# Antibody Fv design against a Nostoc DUF4351 domain-containing protein

The target was a DUF4351 domain-containing protein from Nostoc.

Target sequence: MRLALYQQEREQAIQQGIQQGERSVVENLLKVRFGEIDNELQAIIEPLLALSPEEFTPLLLQLSRKELIGFASINHICLNY

Starting Fv, numbered sequentially along each chain: VH: EVQLVESGGGLVQPGGSLRLSCAASGFTFYLKAIHWVRQAPGKGLEWVAAIRVIGSKIYYADSVKGRFTISADTSKNTAYLQMNSLRAEDTAVYYCSRRNYGSSLDVWGQGTLVTVSS VL: DIQMTQSPSSLSASVGDRVTITCRASQDISAYLAWYQQKPGKAPKLLIYSADELESGVPSRFSGSRSGTDFTLTISSLQPEDFATYYCQQYYPFPWTFGQGTKVEIK

In silico complex, binder last:
Amino acid sequence: MRLALYQQEREQAIQQGIQQGERSVVENLLKVRFGEIDNELQAIIEPLLALSPEEFTPLLLQLSRKELIGFASINHICLNY
Amino acid sequence: EVQLVESGGGLVQPGGSLRLSCAASGFTFYLKAIHWVRQAPGKGLEWVAAIRVIGSKIYYADSVKGRFTISADTSKNTAYLQMNSLRAEDTAVYYCSRRNYGSSLDVWGQGTLVTVSS
Amino acid sequence: DIQMTQSPSSLSASVGDRVTITCRASQDISAYLAWYQQKPGKAPKLLIYSADELESGVPSRFSGSRSGTDFTLTISSLQPEDFATYYCQQYYPFPWTFGQGTKVEIK
């Protein structure tokens, strides 16, 4: 069978695992810092996951709840029509 | 102390170029956004451009799109506004300002004057 | 683009007066409305954000309120140092936009 197909399937599985790990870290940090994830916090998860871990980690550790919500609202692709 | 200092303003002919600098100190630069706001002599405030430093998200007013470029250098804690194809209507005091994501433009520089005339 | 219409363009008042400045947004901006004070030759200074939140270090005589797309800045007892021009600003969608300003003169 083709080596390229095997490598493609392996790469997809690795990317899925990375994405799930990143989501779990973001969700857990939000819970630790702010308690249960309400609708406002739920709305910022995907904007944060659009960043690399090197980018979203400082935000998750250093911004207040209000600042995190404000950071995500600057990403207006979904909000600006 | 938290401070923004603009520089690079001056007199330039129409069609010319200038680069403005906004030097930041006293806060964690990459955790904020930097905005440029201008004020023509005797007129009100006009928002020009913004950069969210983390993720390098950039936004422009329609009046400057394609002519102005905002950027940031986190190693120097400095934002820049490259202004090309300058017009007389670009004559203004240019302020840089910090956006605290929990509020709005909470820190402002002193402004730098840009005059575009023949 | 969202237009911000301020009223009045100017006013004169005595020390101790209650002053009210209004700002209307042409579209919904939620509570993403800021008020700035600017004195001649100086940069603007943030007074109010989120429509009604007082910035640190700003005197408590300043307050903000919202009713739909109508926003109000109130100075409960005008002081001599409150002579300035006041701007509202929406920071909901880009481009961010300012009102045209209200000049407050002390009699």

All structures and binding effects here were computed rather than measured.

## Round 1: VH Lys32→Asp and Tyr59→His

On a quick computed pass, VH Lys32→Asp with Tyr59→His seemed binding-neutral. Asp32 gave up the lysine's salt bridge to target Glu67, while VH Asn100 gained a hydrogen bond to that glutamate, possibly in compensation. VH His59 rested against target Tyr81, whereas the tyrosine had met Ile74. Neither swap was kept.

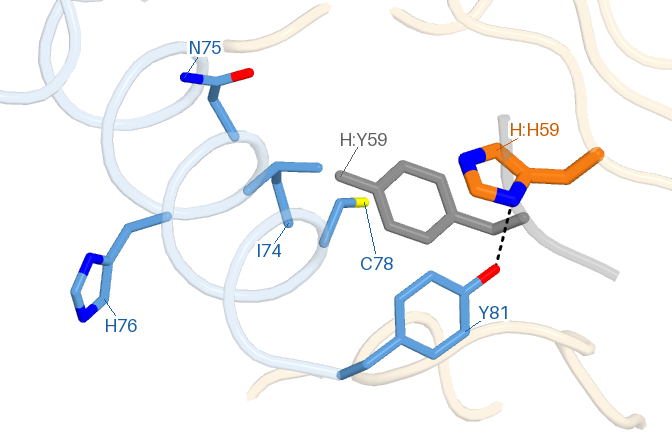
VH Tyr59→His near target Ile74 and Tyr81, with the old side chain gray, the new one orange and target residues blue. Throughout, dashed lines are the polar contacts of just the one model drawn; the text follows the consensus of the predictions, so the two can differ.

## Round 2: VL Phe94→Ile

VL Phe94→Ile was predicted to be a wash. The phenylalanine had only grazed target Ile74, and the isoleucine made no lasting contact, so there was probably little to lose in this pose. The starting design stayed.

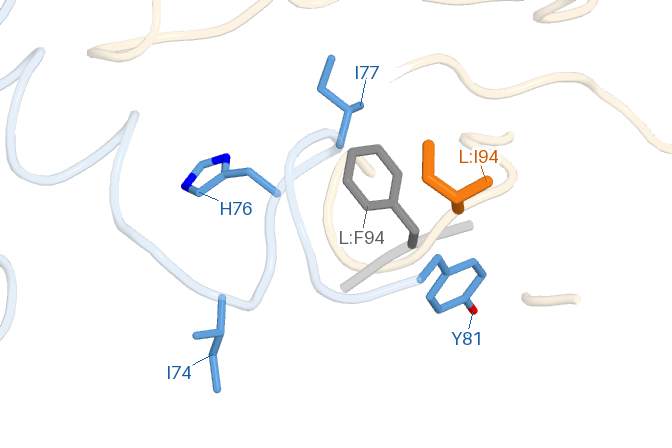
VL Phe94→Ile with target Ile74, Ile77 and Tyr81.

## Round 3: VH Tyr59→Ser and Asn100→Arg

With VH Tyr59→Ser and Asn100→Arg, the modelled interaction kept about the strength of the best design so far. Position 59 again traded target Ile74 for Tyr81, and the longer Arg100 lay against target Glu67, which the asparagine had only brushed. The pose also shifted, making the swaps hard to read separately. Neither was carried forward.

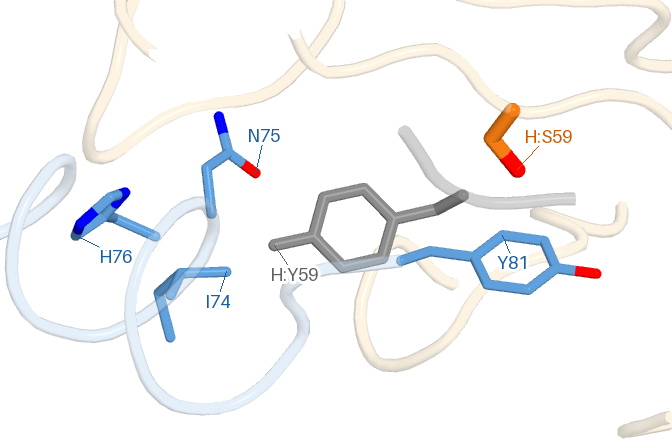
VH Tyr59→Ser with target Ile74, Asn75 and Tyr81.

## Round 4: VH Leu31→Phe

VH Leu31→Phe seemed to hurt predicted binding and was dropped. The leucine had nestled against target Pro58 and Gln62. A larger, rigid ring may have fitted that helical surface less well, but the variant could not be placed reliably enough to tell.

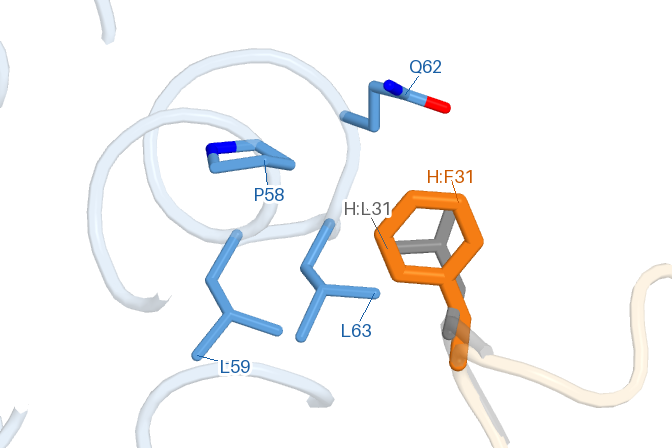
VH Leu31→Phe with target Pro58, Leu59, Gln62 and Leu63.

## Round 5: VH Leu31→Asn and VL Tyr92→Leu

VH Leu31→Asn with VL Tyr92→Leu was predicted to be a large setback, and both were discarded. The variant had no trustworthy pose. A polar amide would plausibly replace leucine poorly against target Pro58. VL Tyr92 had made no steady contact, which pointed toward the VH swap without isolating it.

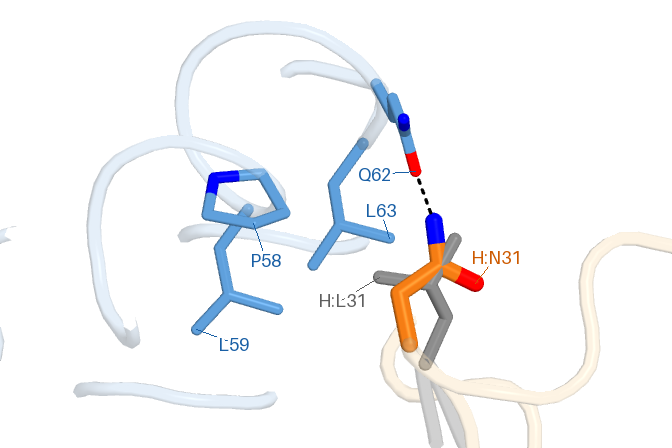
VH Leu31→Asn with target Pro58, Leu59, Gln62 and Leu63.

## Round 6: VH Leu31→Ala and Tyr101→Leu

The variant with VH Leu31→Ala and Tyr101→Leu lost computed strength against the best design so far. VH Tyr101 had spanned target Glu67, Gly70, Phe71 and Ile74. Both swaps shrank contacting side chains and may have left the target less well covered, though the new pose was uncertain. Neither was kept.

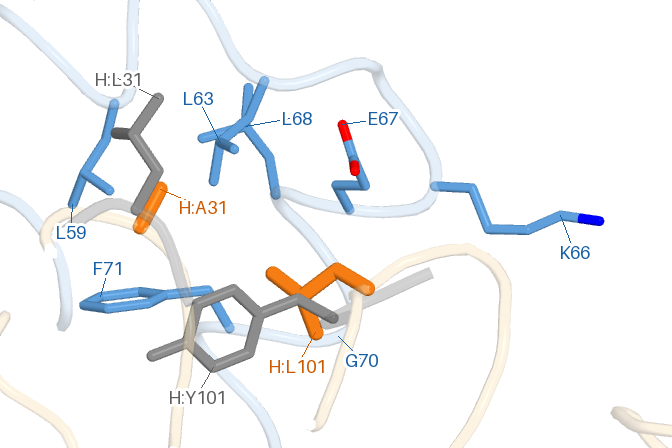
VH Tyr101→Leu and Leu31→Ala, laid onto the earlier design's pose, with target Leu59, Leu63, Glu67 and Phe71.

## Round 7: VH Leu31→Ile and Tyr101→Arg

In the prediction, VH Leu31→Ile with Tyr101→Arg seemed to hurt binding badly. No dependable pose emerged, so any explanation was tentative. Isoleucine branches closer to the backbone than leucine and may have sat differently at target Pro58, while arginine put a flexible, charged chain where a ring had met target Phe71 and Ile74. The pair was dropped.

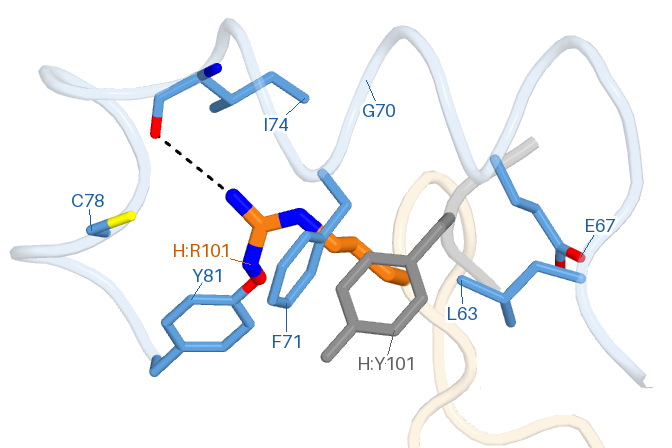
VH Tyr101→Arg with target Glu67, Gly70, Phe71 and Ile74.

## Round 8: VH Gly55→Glu and Tyr101→Phe

VH Gly55→Glu with Tyr101→Phe was likely a setback for modelled binding and was not retained. The backbone of VH Gly55 had hydrogen-bonded to target Glu55, so adding an acid there risked repulsion. VH Phe101 kept the ring but lacked the hydroxyl. With the pose unresolved, either swap could have been responsible.

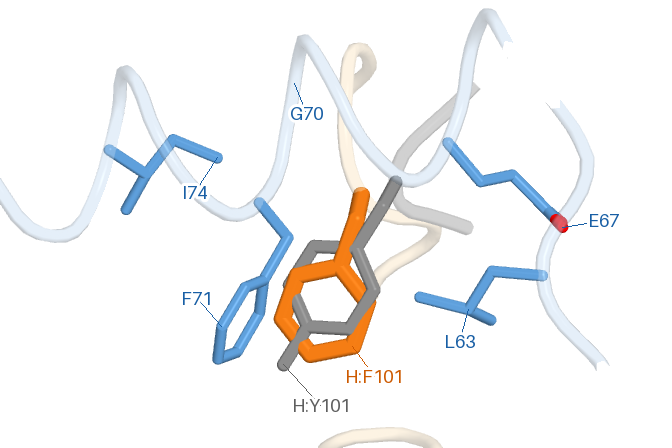
VH Tyr101→Phe with target Glu67, Gly70, Phe71 and Ile74.

## Round 9: VH Arg99→Phe

With VH Arg99→Phe, the predicted interaction gained strength over the best design so far. Both side chains lay against target Ile74, but an uncharged ring probably suited that hydrophobic residue better. Elsewhere, VH Leu31 reached target Leu63 and VL Tyr32 reached target Ile77. The swap was made alone, so the gain could be assigned to it, and it was carried forward.

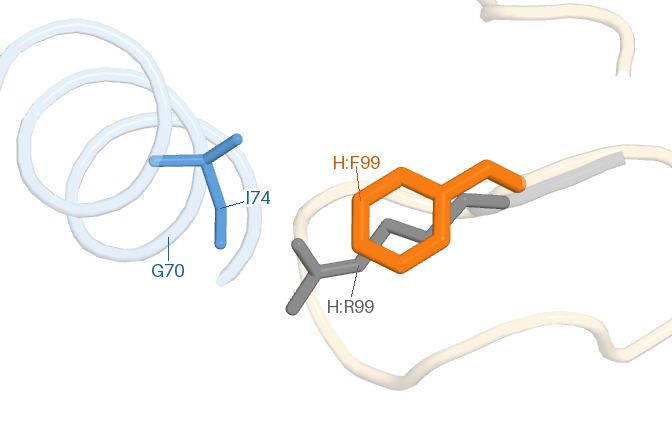
VH Arg99→Phe with target Gly70 and Ile74.

## Round 10: VH Tyr30→Val and Tyr101→Leu

VH Tyr30→Val with Tyr101→Leu seemed to weaken computed binding sharply. In the best design so far, VH Tyr30 hydrogen-bonded to target Gln62, and VH Tyr101 sat against target Glu67 and Phe71. The smaller aliphatic replacements offered neither a hydroxyl nor a flat ring, a possible cause that the unreliable pose could not confirm. Both were dropped.

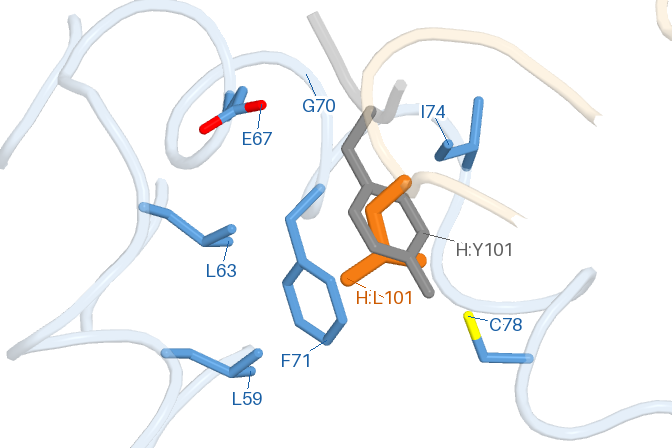
VH Tyr101→Leu with target Leu63, Glu67, Gly70 and Phe71.

## Round 11: VH Tyr59→Asp and Asn100→Lys

VH Tyr59→Asp with Asn100→Lys came out as a predicted setback. VH Tyr59 had by now settled against target Cys78, and the short, charged aspartate lost that contact. VH Lys100, like the asparagine, only skimmed target Glu67. The lost packing may have outweighed a regained backbone hydrogen bond from VH Gly55 to target Glu55. Neither swap was kept.

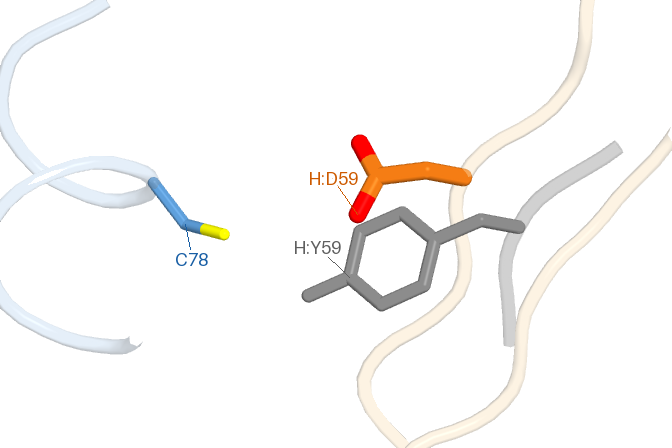
VH Tyr59→Asp with target Cys78.

## Round 12: VH Tyr30→Lys and Tyr101→Gly

After VH Tyr30→Lys and Tyr101→Gly, the modelled interaction was far weaker than in the best design so far. Lysine replaced a hydrogen-bonding partner of target Gln62, and glycine removed the whole side chain facing target Glu67 and Phe71. Glycine may also have loosened the loop, although the complex could not be modelled with confidence. The pair was discarded.

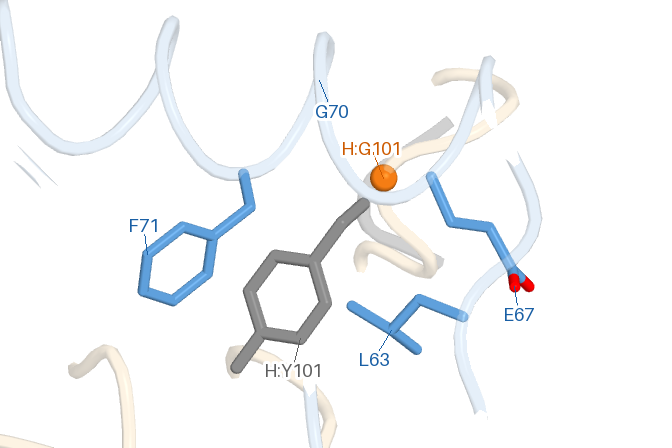
VH Tyr101→Gly with target Leu63, Glu67, Gly70 and Phe71.

## Round 13: VH Gly102→Ala and VL Phe94→Tyr

VH Gly102→Ala with VL Phe94→Tyr seemed to help predicted binding. The alanine packed against target Lys66 and Glu67, which glycine had scarcely reached, so its methyl may have filled a small gap. VL Tyr94 kept the phenylalanine's contact with target Cys78. VH Tyr101 picked up target Gly70, while VL Tyr49 lost its packing against target Lys66. Both swaps were carried forward, and neither could be credited alone.

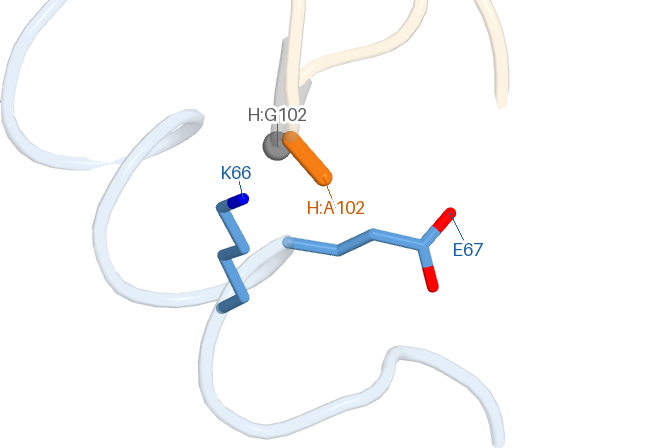
VH Gly102→Ala with target Lys66 and Glu67.

## Round 14: VH Leu31→Phe and Phe99→Arg

VH Leu31→Phe with the reversion Phe99→Arg was computed to be a large setback. The leucine had touched target Pro58, Leu59, Gln62 and Leu63, but phenylalanine kept only Pro58 and Gln62. Neighbouring VH Tyr30 lost its own hold on that pair, although VH Gly55 regained its bond to target Glu55. VH Arg99 still met target Ile74, presumably less favorably than the ring. The result agreed with rounds 4 and 9, and both swaps were dropped.

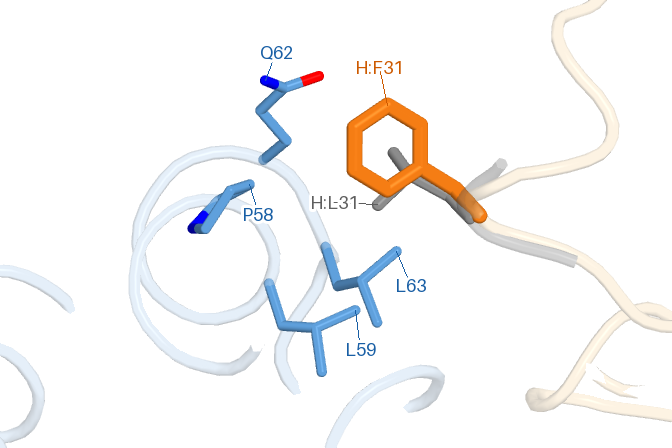
VH Leu31→Phe with target Pro58, Leu59, Gln62 and Leu63.

## Round 15: VH Ile54→Thr and VL Tyr32→Lys

The variant with VH Ile54→Thr and VL Tyr32→Lys lost predicted strength against the best design so far. Threonine still met target Glu55 and Leu59, but offered less nonpolar surface. The lysine exchanged the tyrosine's packing against target Ile74 and Ile77 for a hydrogen bond to Ser73, and VH Tyr59 came away from target Cys78. The polar contact probably did not repay the hydrophobic losses. Neither swap was kept.

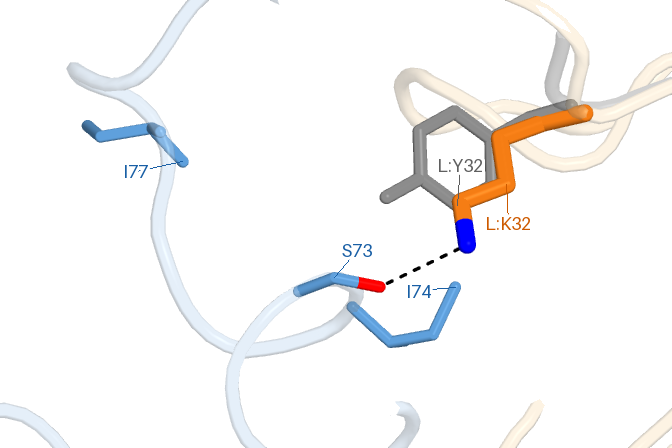
VL Tyr32→Lys with target Ser73, Ile74 and Ile77.

## Round 16: VH Tyr101→Met

VH Tyr101→Met seemed to hurt modelled binding severely and was rejected. Methionine held on to target Phe71 but lost Glu67 and Gly70, and the return of the bond from VH Gly55 to target Glu55 did not rescue it. Glycine leaves a shallow patch on a helix, and a broad ring probably covered this one better than a thin chain could. This lone swap showed that the position mattered in itself.

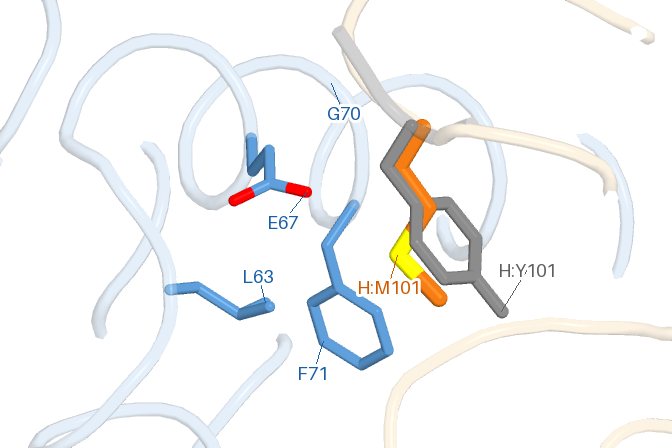
VH Tyr101→Met with target Leu63, Glu67, Gly70 and Phe71.

## Round 17: VH Thr28→Asp and Lys32→Tyr

VH Thr28→Asp with Lys32→Tyr was predicted to be an improvement, and both were kept. The tyrosine replaced the salt bridge to target Glu67 with a hydrogen bond and packed against both Leu63 and Glu67. Asp28 made no steady contact where threonine had grazed target Gln62. The ring's mix of packing and polarity was a plausible cause, but the swaps were not tested apart.

Elsewhere, VH Ile54 reached target Leu51, and VH Gly55 and Asn100 hydrogen-bonded to target Glu55 and Glu67, respectively. VH Tyr30 lost its bond to target Gln62, and VH Leu31 drew back from target Leu59 and Leu63.

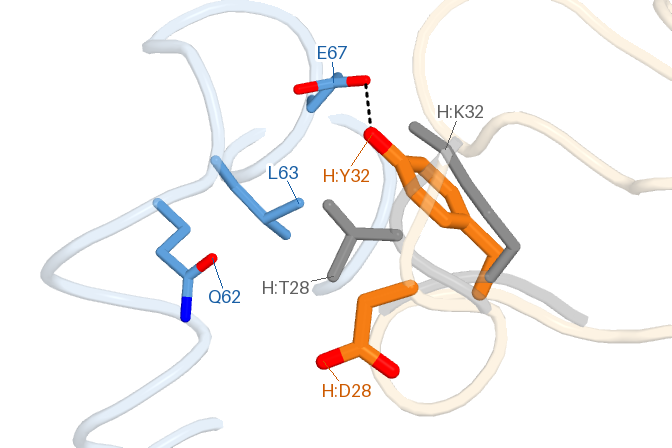
VH Lys32→Tyr and Thr28→Asp with target Gln62, Leu63 and Glu67.

## The resulting design and what the target favors

The round 17 design was the best overall, with far better predicted binding than the start and a moderately confident interface. It carried VH Thr28→Asp, Lys32→Tyr, Arg99→Phe and Gly102→Ala, plus VL Phe94→Tyr.

Final sequence: VH: EVQLVESGGGLVQPGGSLRLSCAASGFDFYLYAIHWVRQAPGKGLEWVAAIRVIGSKIYYADSVKGRFTISADTSKNTAYLQMNSLRAEDTAVYYCSRFNYASSLDVWGQGTLVTVSS VL: DIQMTQSPSSLSASVGDRVTITCRASQDISAYLAWYQQKPGKAPKLLIYSADELESGVPSRFSGSRSGTDFTLTISSLQPEDFATYYCQQYYPYPWTFGQGTKVEIK

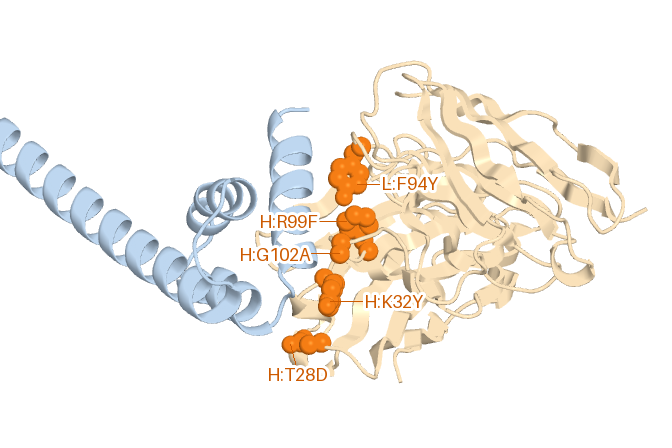
The final complex, with the target pale blue, the binder pale orange and side chains changed from the start as orange spheres.

The predictions favored aromatic and nonpolar side chains along the target's helices. The clearest evidence supported VH Tyr101 across target Glu67, Gly70 and Phe71, VH Phe99 on target Ile74, and VH Leu31 against target Pro58 and Gln62.

Paired swaps gave softer support to VH Tyr32 and a small VH Ala102 around target Glu67, where a salt bridge appeared dispensable. They also favored a hydrophobic VH Ile54 near target Leu59, VL Tyr32 over target Ile74 and Ile77, and tyrosines at VH 59 and VL 94 beside target Cys78. VH 59 had tolerated histidine and serine in the starting design.

Above all, the predictions argued against replacing VH Leu31 or Tyr101, since every variant that did so fared worse, and against arginine at VH 99. More tentatively, they disfavored losing VH Tyr30, placing acids at VH 55 or 59, and trading nonpolar packing at VH 54 or VL 32 for polar or charged side chains.